# A two-helix minibinder against a Nocardia nova polyketide cyclase

The starting design is a 65-residue minibinder that lays two helices across the β-strands of its target, a polyketide cyclase from Nocardia nova.

Target sequence: MGTDVVEAVAEVSGHRPEVWDLLISPGTYTRLFTGISSCECLADDGDSKLLRFGLCSARTGPRSVSAHITIGRYGRSFELDSPSSGFFANVRLHTVRDHTRVVVIVLVSGRWRPDRTPISHSAVSRWTEAGLGRLSELAEAGGPPAAAAPVLARRT

Starting binder: MNKELIETIKKKREDKKEIYSLKKKLRKSGGGDKSIIKELDKVIKSYKEYQRMADELFDELAAAA

The predicted pose of the binder on its target:
Amino acid sequence: MGTDVVEAVAEVSGHRPEVWDLLISPGTYTRLFTGISSCECLADDGDSKLLRFGLCSARTGPRSVSAHITIGRYGRSFELDSPSSGFFANVRLHTVRDHTRVVVIVLVSGRWRPDRTPISHSAVSRWTEAGLGRLSELAEAGGPPAAAAPVLARRT
Amino acid sequence: MNKELIETIKKKREDKKEIYSLKKKLRKSGGGDKSIIKELDKVIKSYKEYQRMADELFDELAAAA
Repeated sequence: MGTDVVEAVAEVSGHRPEVWDLLISPGTYTRLFTGISSCECLADDGDSKLLRFGLCSARTGPRSVSAHITIGRYGRSFELDSPSSGFFANVRLHTVRDHTRVVVIVLVSGRWRPDRTPISHSAVSRWTEAGLGRLSELAEAGGPPAAAAPVLARRT
Repeated sequence: MNKELIETIKKKREDKKEIYSLKKKLRKSGGGDKSIIKELDKVIKSYKEYQRMADELFDELAAAA
């Protein structure tokens, strides 16, 4: 029952629709999280997206993983799930006056596939918090996400 | 952290995994296996209930925002 839970909360300057657009845009992830070198949208059917993340680490070298974004309530919640890497994140947004509170709950399996290094709770927490800090910076700069054109493949 | 919300999200995720597994089995069977269809419907209903519960818990936490 080795599922560790990481919670991170950020107060992001920006209205919820703008912050939402950043968070569901594939190009945003390379700007938020260290170790993500690319993110390509392979399919987008409105309610879900299939993404391919390019990952880069000095330990393992470049590799890629697939992940799915599933929209819960548009503009308010989504999940990012990569079964092959054992990573799951639930992301929720709500308006606080003139800014957005982003709440991220990450579930990290206590069991890792042999091609992934076990990672500590504190390392996941620091990585997640750093990404949310960069989200705040990106939202303040007003930088539009660099969206890749999706390649059609259905996910439901 | 709200323990009830976390546990609800965990249960929702487990249902999502089972839905993936059942959809894969159904496709391998050619799509007509009524036992798999029945189980898939049951798990989808459970998933949707956990989704609704998580939304409600989160909305309550966000109400002061």

On the first helix, Leu5, Ile6, Ile9, Lys10 and Arg13 cover a largely hydrophobic patch formed by target Val5, Phe88, Ile105 and Leu107, while Lys12 and Lys16 pair with target Glu79. On the second, Phe58 rests against target Arg92, His94 and Val103, and Asp55 and Asp59 form salt bridges with target Arg92 and Arg73, respectively. All structures and effects described here come from computation, not experiment.

## Asp59Ile

The predicted effect of Asp59Ile is a decrease in binding. Isoleucine cannot replace the aspartate's salt bridge to target Arg73, and a hydrophobic group may sit poorly beside that charge. The mutant has no reliable pose to test this idea against, so the starting design stays.

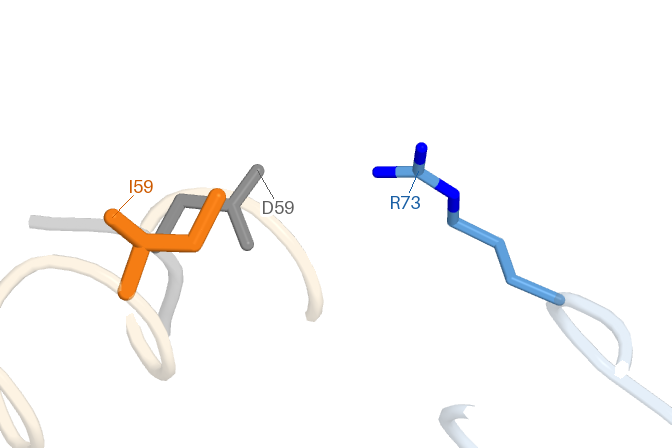
Asp59Ile beside target Arg73, with the old side chain in gray, the new one in orange and target residues in blue. The close-ups each come from a single predicted structure, whose polar contacts are dashed; the text follows the consensus of the predictions, so the two can differ.

## Lys12Met

With Lys12Met in place, the binder is predicted to bind far better. The lysine paired with target Glu79 but also lay close to the positive target Arg92. Methionine packs against Glu79 without any charge, which probably relieves that repulsion. Binder Lys16 also loses its salt bridge to Glu79, while binder Tyr47 gains a hydrogen bond there. This becomes the best design so far.

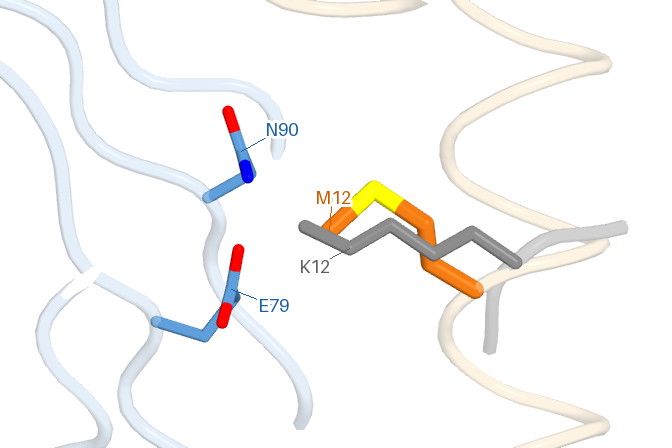
Lys12Met with target Glu79 and Asn90.

## Asp55Ser

The Asp55Ser mutant is predicted to engage the target less strongly than the best design so far. Asp55 now bridges target Arg73 and Arg92, whereas serine keeps only a hydrogen bond to Arg92. The lost charge pairing plausibly matters in this setting, and the aspartate is retained.

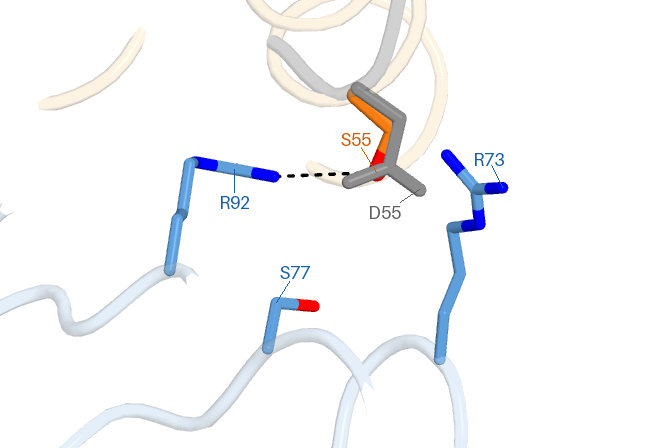
Asp55Ser with target Arg73, Ser77 and Arg92.

## Ile9Leu, Lys10Phe, Arg13Ala and Tyr20His

Together, Ile9Leu, Lys10Phe, Arg13Ala and Tyr20His are computed to stabilize binding, and the pose shifts. Where Lys10 touched only target Leu107, phenylalanine also reaches Asp4, Ser109, Arg111 and Trp112. The small Ala13 fits against target Phe88 and Trp112, and Leu9 keeps target Asn90 and Ile105. His20 hydrogen-bonds to target Asp81 and packs on His68 and Pro83, where tyrosine had no steady contact. Broader packing is a likely explanation, though the credit cannot be divided. All four carry forward.

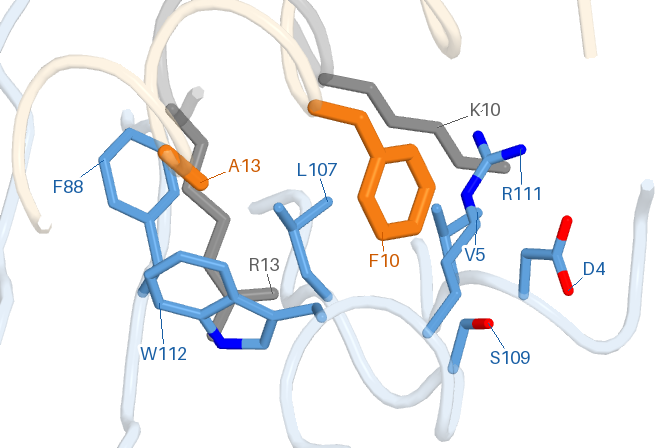
Arg13Ala and Lys10Phe with target Phe88, Leu107, Arg111 and Trp112.

## Lys17Gln, Gln51Ser, Ala54Asn and Phe58Asp

With Lys17Gln, Gln51Ser, Ala54Asn and Phe58Asp, predicted binding weakens sharply, and no dependable pose emerges. Lys17 had leaned on target Trp112, Gln51 had hydrogen-bonded to target Glu79 and the Ile71 backbone, and Ala54 had only grazed target Arg92. Replacing the Phe58 ring over target Arg92, His94 and Val103 with a small acid looks costly, but is not tested alone. None is kept.

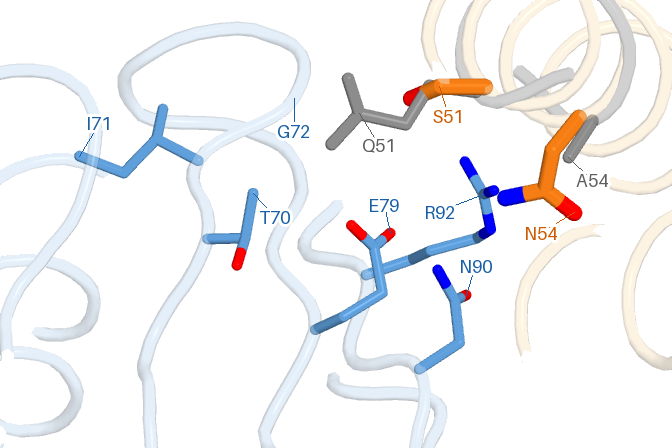
Gln51Ser and Ala54Asn, laid onto the earlier design's pose, with target Ile71, Glu79 and Arg92.

## Leu5Tyr, Thr8Ile and Lys23Arg

The computed change for Leu5Tyr, Thr8Ile and Lys23Arg is an increase in binding. Leu5 was just brushing target Ile105. Tyrosine packs on Ile105 and Arg92 and hydrogen-bonds to target Asn90 and Arg92, which suits the border between hydrophobic and polar surface. Positions 8 and 23 make no steady contact before or after, although indirect effects remain possible. All three enter the best design so far.

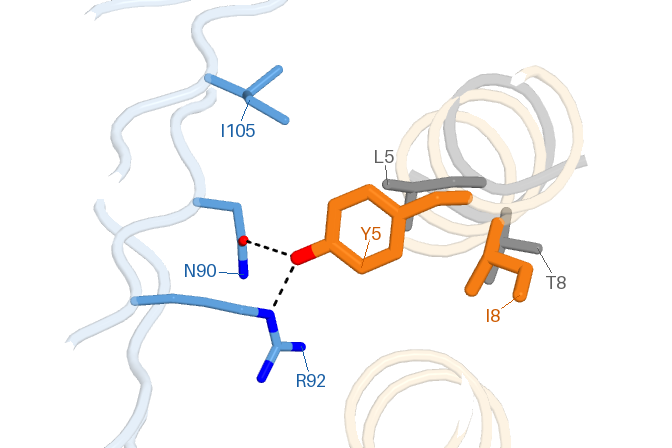
Leu5Tyr and Thr8Ile with target Asn90, Arg92 and Ile105.

## Lys16Arg, Ser29Ala and Asp55Ser

Carrying Lys16Arg, Ser29Ala and Asp55Ser, the binder is expected to bind about as well as before. Arginine preserves the lysine's salt bridge to target Asp81 and packing on Phe88, but drops its hydrogen bond to target Thr70. Position 29 stays off the interface. Ser55 again gives up two salt bridges, so either another substitution compensates or they matter less in this pose. The set is not adopted.

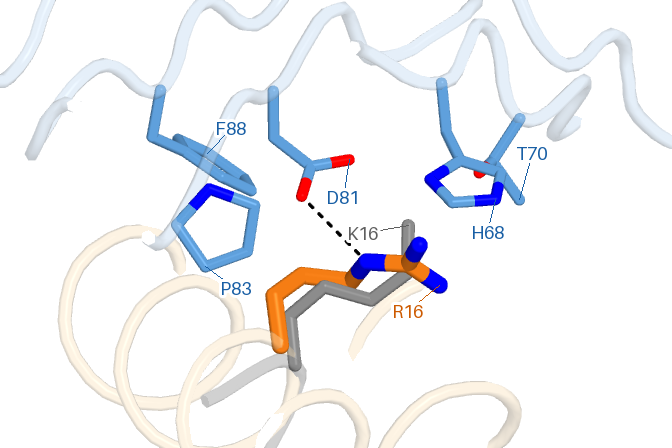
Lys16Arg with target Thr70, Asp81 and Phe88.

## Phe10Tyr, Glu14Leu, Lys16Ser and Asp55His

The mutant with Phe10Tyr, Glu14Leu, Lys16Ser and Asp55His is modelled as engaging the target far less strongly. Tyr10 touches target Thr3 but loses Asp4, Val5 and Trp112, and position 14 stays marginal. Ser16 and His55 offer hydrogen bonds to target Asp81 and Ser77, respectively, in place of salt bridges. Binder His20 also loses its hold on target His68 and Asp81. These losses probably add up, and the mutant is dropped.

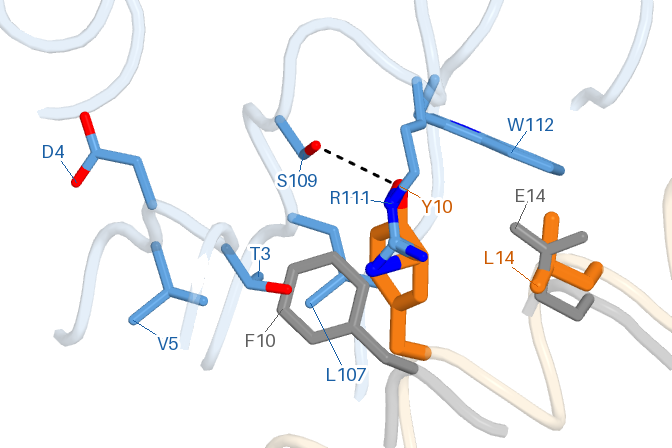
Phe10Tyr and Glu14Leu with target Thr3, Val5, Leu107 and Trp112.

## Lys16Arg, Lys17Val and Ala62Ile

The combination of Lys16Arg, Lys17Val and Ala62Ile is predicted to stabilize the complex. Arg16 again holds target Asp81 and Phe88. Val17 gives up a hydrogen bond to the backbone of target Trp112 but packs on both Trp112 and Pro114. Ile62 rests on target His94, which alanine scarcely reached. Extra hydrophobic contact at the edges may explain the gain, and all three are carried forward.

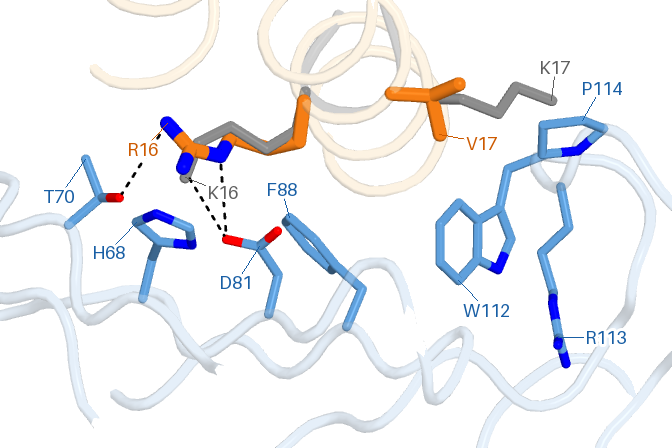
Lys16Arg and Lys17Val with target Asp81, Phe88, Trp112 and Pro114.

## Asp55Thr

With Asp55Thr, predicted binding holds steady. Threonine trades the salt bridges to target Arg73 and Arg92 for a hydrogen bond to Arg92. That resembles the serine that was unfavorable earlier, so the value of this charge seems to depend on context or on the replacement. Asp55 stays.

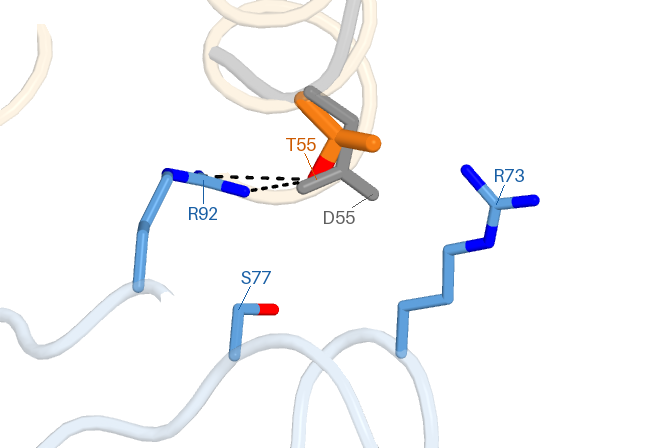
Asp55Thr with target Arg73, Ser77 and Arg92.

## Ala13Met, Glu14Gln, Arg16Gln and Ile62Arg

For Ala13Met, Glu14Gln, Arg16Gln and Ile62Arg, the prediction is a decrease in binding. Met13 adds contact with target Leu107, but Gln14 leaves target Trp112, and Gln16 loses both the salt bridge to target Asp81 and the packing on Phe88. Arg62 still touches target His94 while bringing a positive charge near target Arg76. Poorer charge matching is a reasonable suspect, and none is kept.

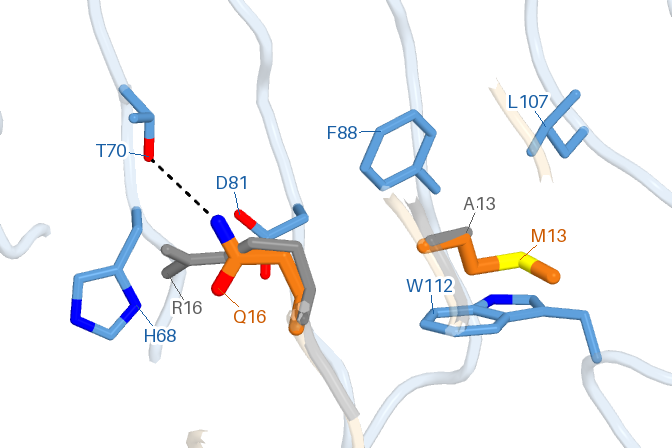
Arg16Gln and Ala13Met with target Asp81, Phe88, Leu107 and Trp112.

## Glu7Asp, Leu9Tyr and Phe58Gly

With Glu7Asp, Leu9Tyr and Phe58Gly in place, the binder is expected to bind far worse, and it cannot be placed with confidence. Aspartate shortens the side chain that reached target Arg111, and tyrosine may crowd the leucine's site on target Asn90 and Ile105. Glycine removes the ring covering target Arg92 and His94 and tends to loosen helices. Any could contribute, and the mutant is set aside.

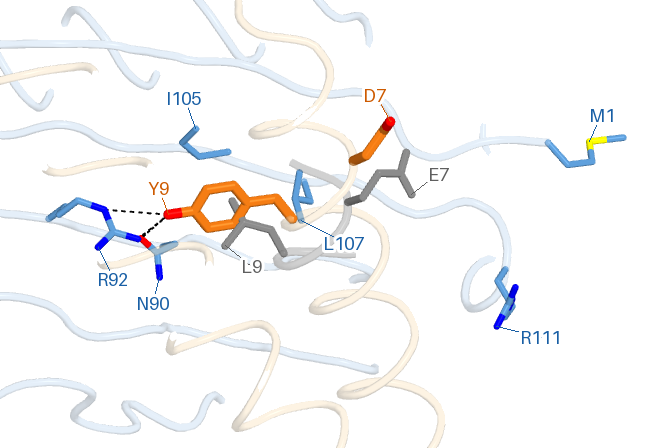
Leu9Tyr and Glu7Asp with target Asn90, Ile105 and Arg111.

## Tyr47Phe

The Tyr47Phe mutant is predicted to engage the target about as strongly as the best design so far. The ring still packs on target Thr70 but loses its contact and hydrogen bond with target Glu79. With other polar contacts rearranging, the hydroxyl appears dispensable. Tyr47 is nonetheless retained.

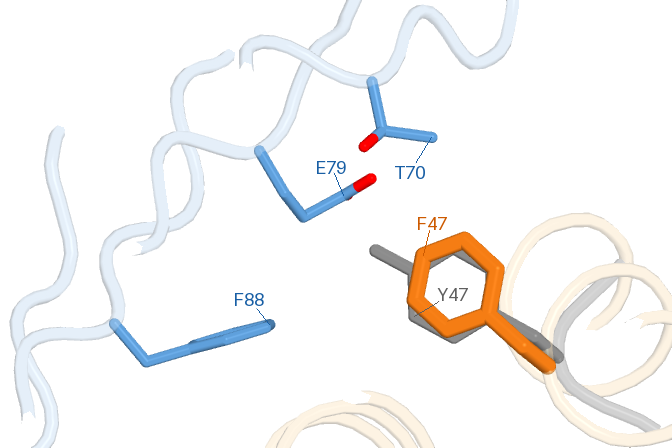
Tyr47Phe with target Thr70, Glu79 and Phe88.

## Leu9Asp, Arg16Lys and Ala54Ser

Leu9Asp, Arg16Lys and Ala54Ser are together computed to be strongly destabilizing for binding, leaving no credible pose. Lysine served at position 16 in earlier designs, and Ala54 hardly meets target Arg92. Suspicion therefore falls on Asp9, which would bury a charge against target Ile105, though this is an inference. The best design so far stands.

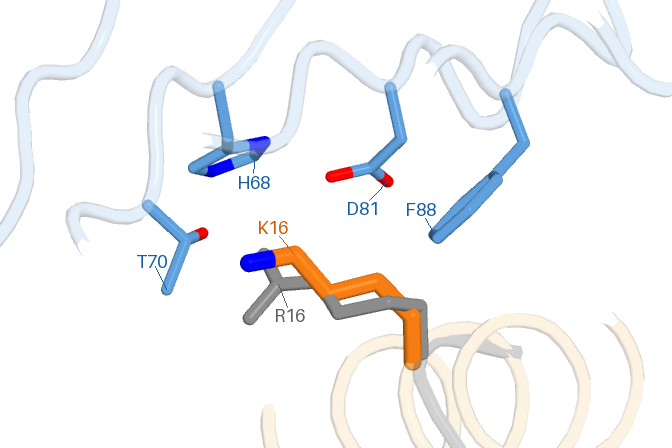
Arg16Lys, laid onto the earlier design's pose, with target Thr70, Asp81 and Phe88.

## Tyr5Phe, Phe10Lys, Arg16Lys and Val17Ile

With Tyr5Phe, Phe10Lys, Arg16Lys and Val17Ile, modelled binding weakens. Phe5 keeps its packing but cannot hydrogen-bond to target Asn90 and Arg92. Lys10 only skims target Leu107, abandoning the broad surface the ring covered. Lys16 retains the salt bridge to target Asp81, while Ile17 holds target Trp112 but loses Pro114. The losses at positions 5 and 10 seem the likeliest causes, and nothing is carried forward.

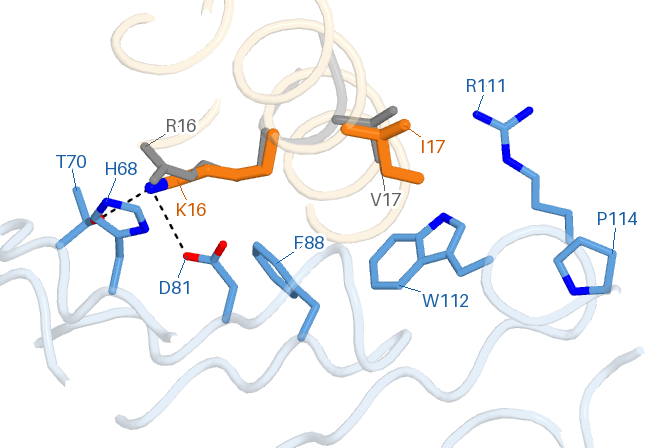
Arg16Lys and Val17Ile with target Asp81, Phe88, Trp112 and Pro114.

## Leu9Ile, Phe10Lys and Tyr47Phe

The computed effect of Leu9Ile, Phe10Lys and Tyr47Phe is a decrease in binding. Ile9 exchanges target Ile105 for Phe88 and Leu107, Phe47 lets go of target Glu79, and Lys10 is left with target Leu107 alone. Because Tyr47Phe was neutral by itself and Ile9 still packs, the missing ring at position 10 is the leading suspect. These substitutions are discarded.

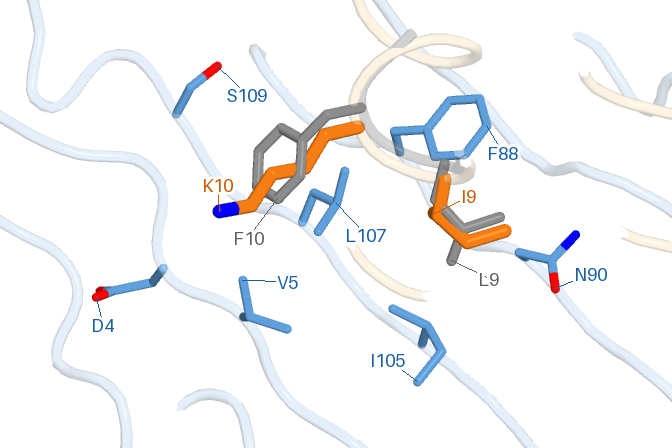
Phe10Lys and Leu9Ile with target Val5, Phe88, Ile105 and Leu107.

## Asp59Asn

With Asp59Asn in place, the binder is expected to bind much the same. Asparagine loses the salt bridge and makes only glancing contact with target Arg73. The earlier isoleucine result may therefore reflect lost polarity more than lost charge, although the surrounding design differs. Asp59 stays.

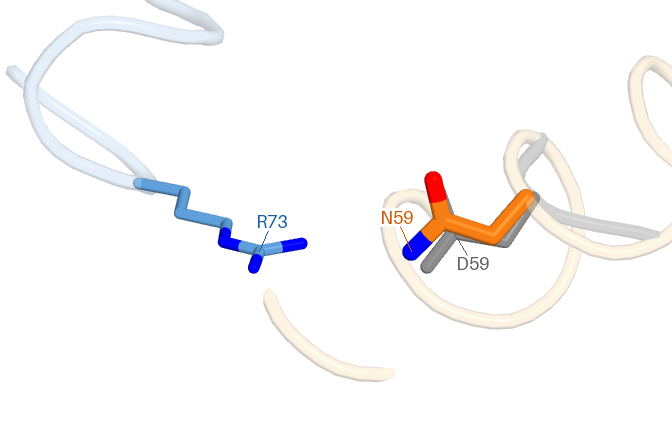
Asp59Asn beside target Arg73.

## Met1Lys, Ala13Tyr and Glu14Ala

The mutant combining Met1Lys, Ala13Tyr and Glu14Ala is predicted to engage the target less strongly. Lys1 loses the methionine's packing on target Glu7 and Ile105. Tyr13 gains target Leu107, Ser109 and a hydrogen bond to the Gly86 backbone, but positions 13 and 14 both lose target Trp112. Binder Glu7 also parts from target Arg111. The bulky ring may displace this target loop, and the mutant is not kept.

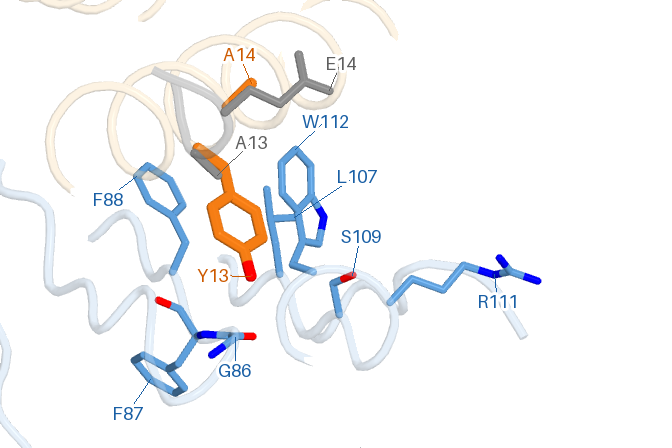
Ala13Tyr and Glu14Ala with target Gly86, Phe88, Arg111 and Trp112.

## The final design and what the target favors

The best design overall is the one completed by Lys16Arg, Lys17Val and Ala62Ile. It has a confidently modelled interface and is predicted to bind far better than the starting design.

Final binder: MNKEYIEILFKMAEDRVEIHSLRKKLRKSGGGDKSIIKELDKVIKSYKEYQRMADELFDELIAAA

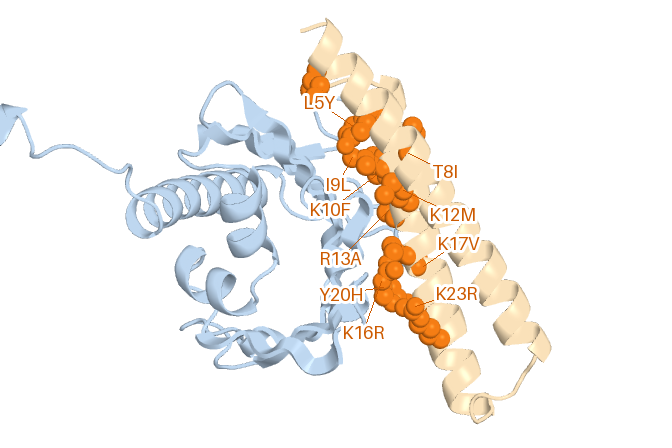
The whole final complex, with the target in pale blue, the binder in pale orange and side chains that differ from the start as orange spheres.

The predictions favor a hydrophobic face on the binder's first helix. The clearest single lesson is position 12, where an uncharged methionine is preferred to lysine near target Arg92. Other preferences come largely from combined substitutions and are less certain. They point to phenylalanine at 10, between target Leu107 and Trp112, an aliphatic residue at 9 near target Ile105, and a small one at 13 against target Phe88.

Around that core, the models favor Tyr5 for hydrogen bonds to target Asn90 and Arg92, a long basic residue at 16 and His20 for target Asp81, and Val17 for target Trp112 and Pro114. On the second helix, they favor keeping Phe58 and Ile62 over target His94. Binder positions 55 and 59 appear to suit polar side chains facing the target's arginines, without always needing a charge, and the Tyr47 hydroxyl is optional.

The predictions argue against positive charge beside target Arg92 or Arg76, charged residues at binder positions 9 and 10, isoleucine at 59, and removing the ring at 58.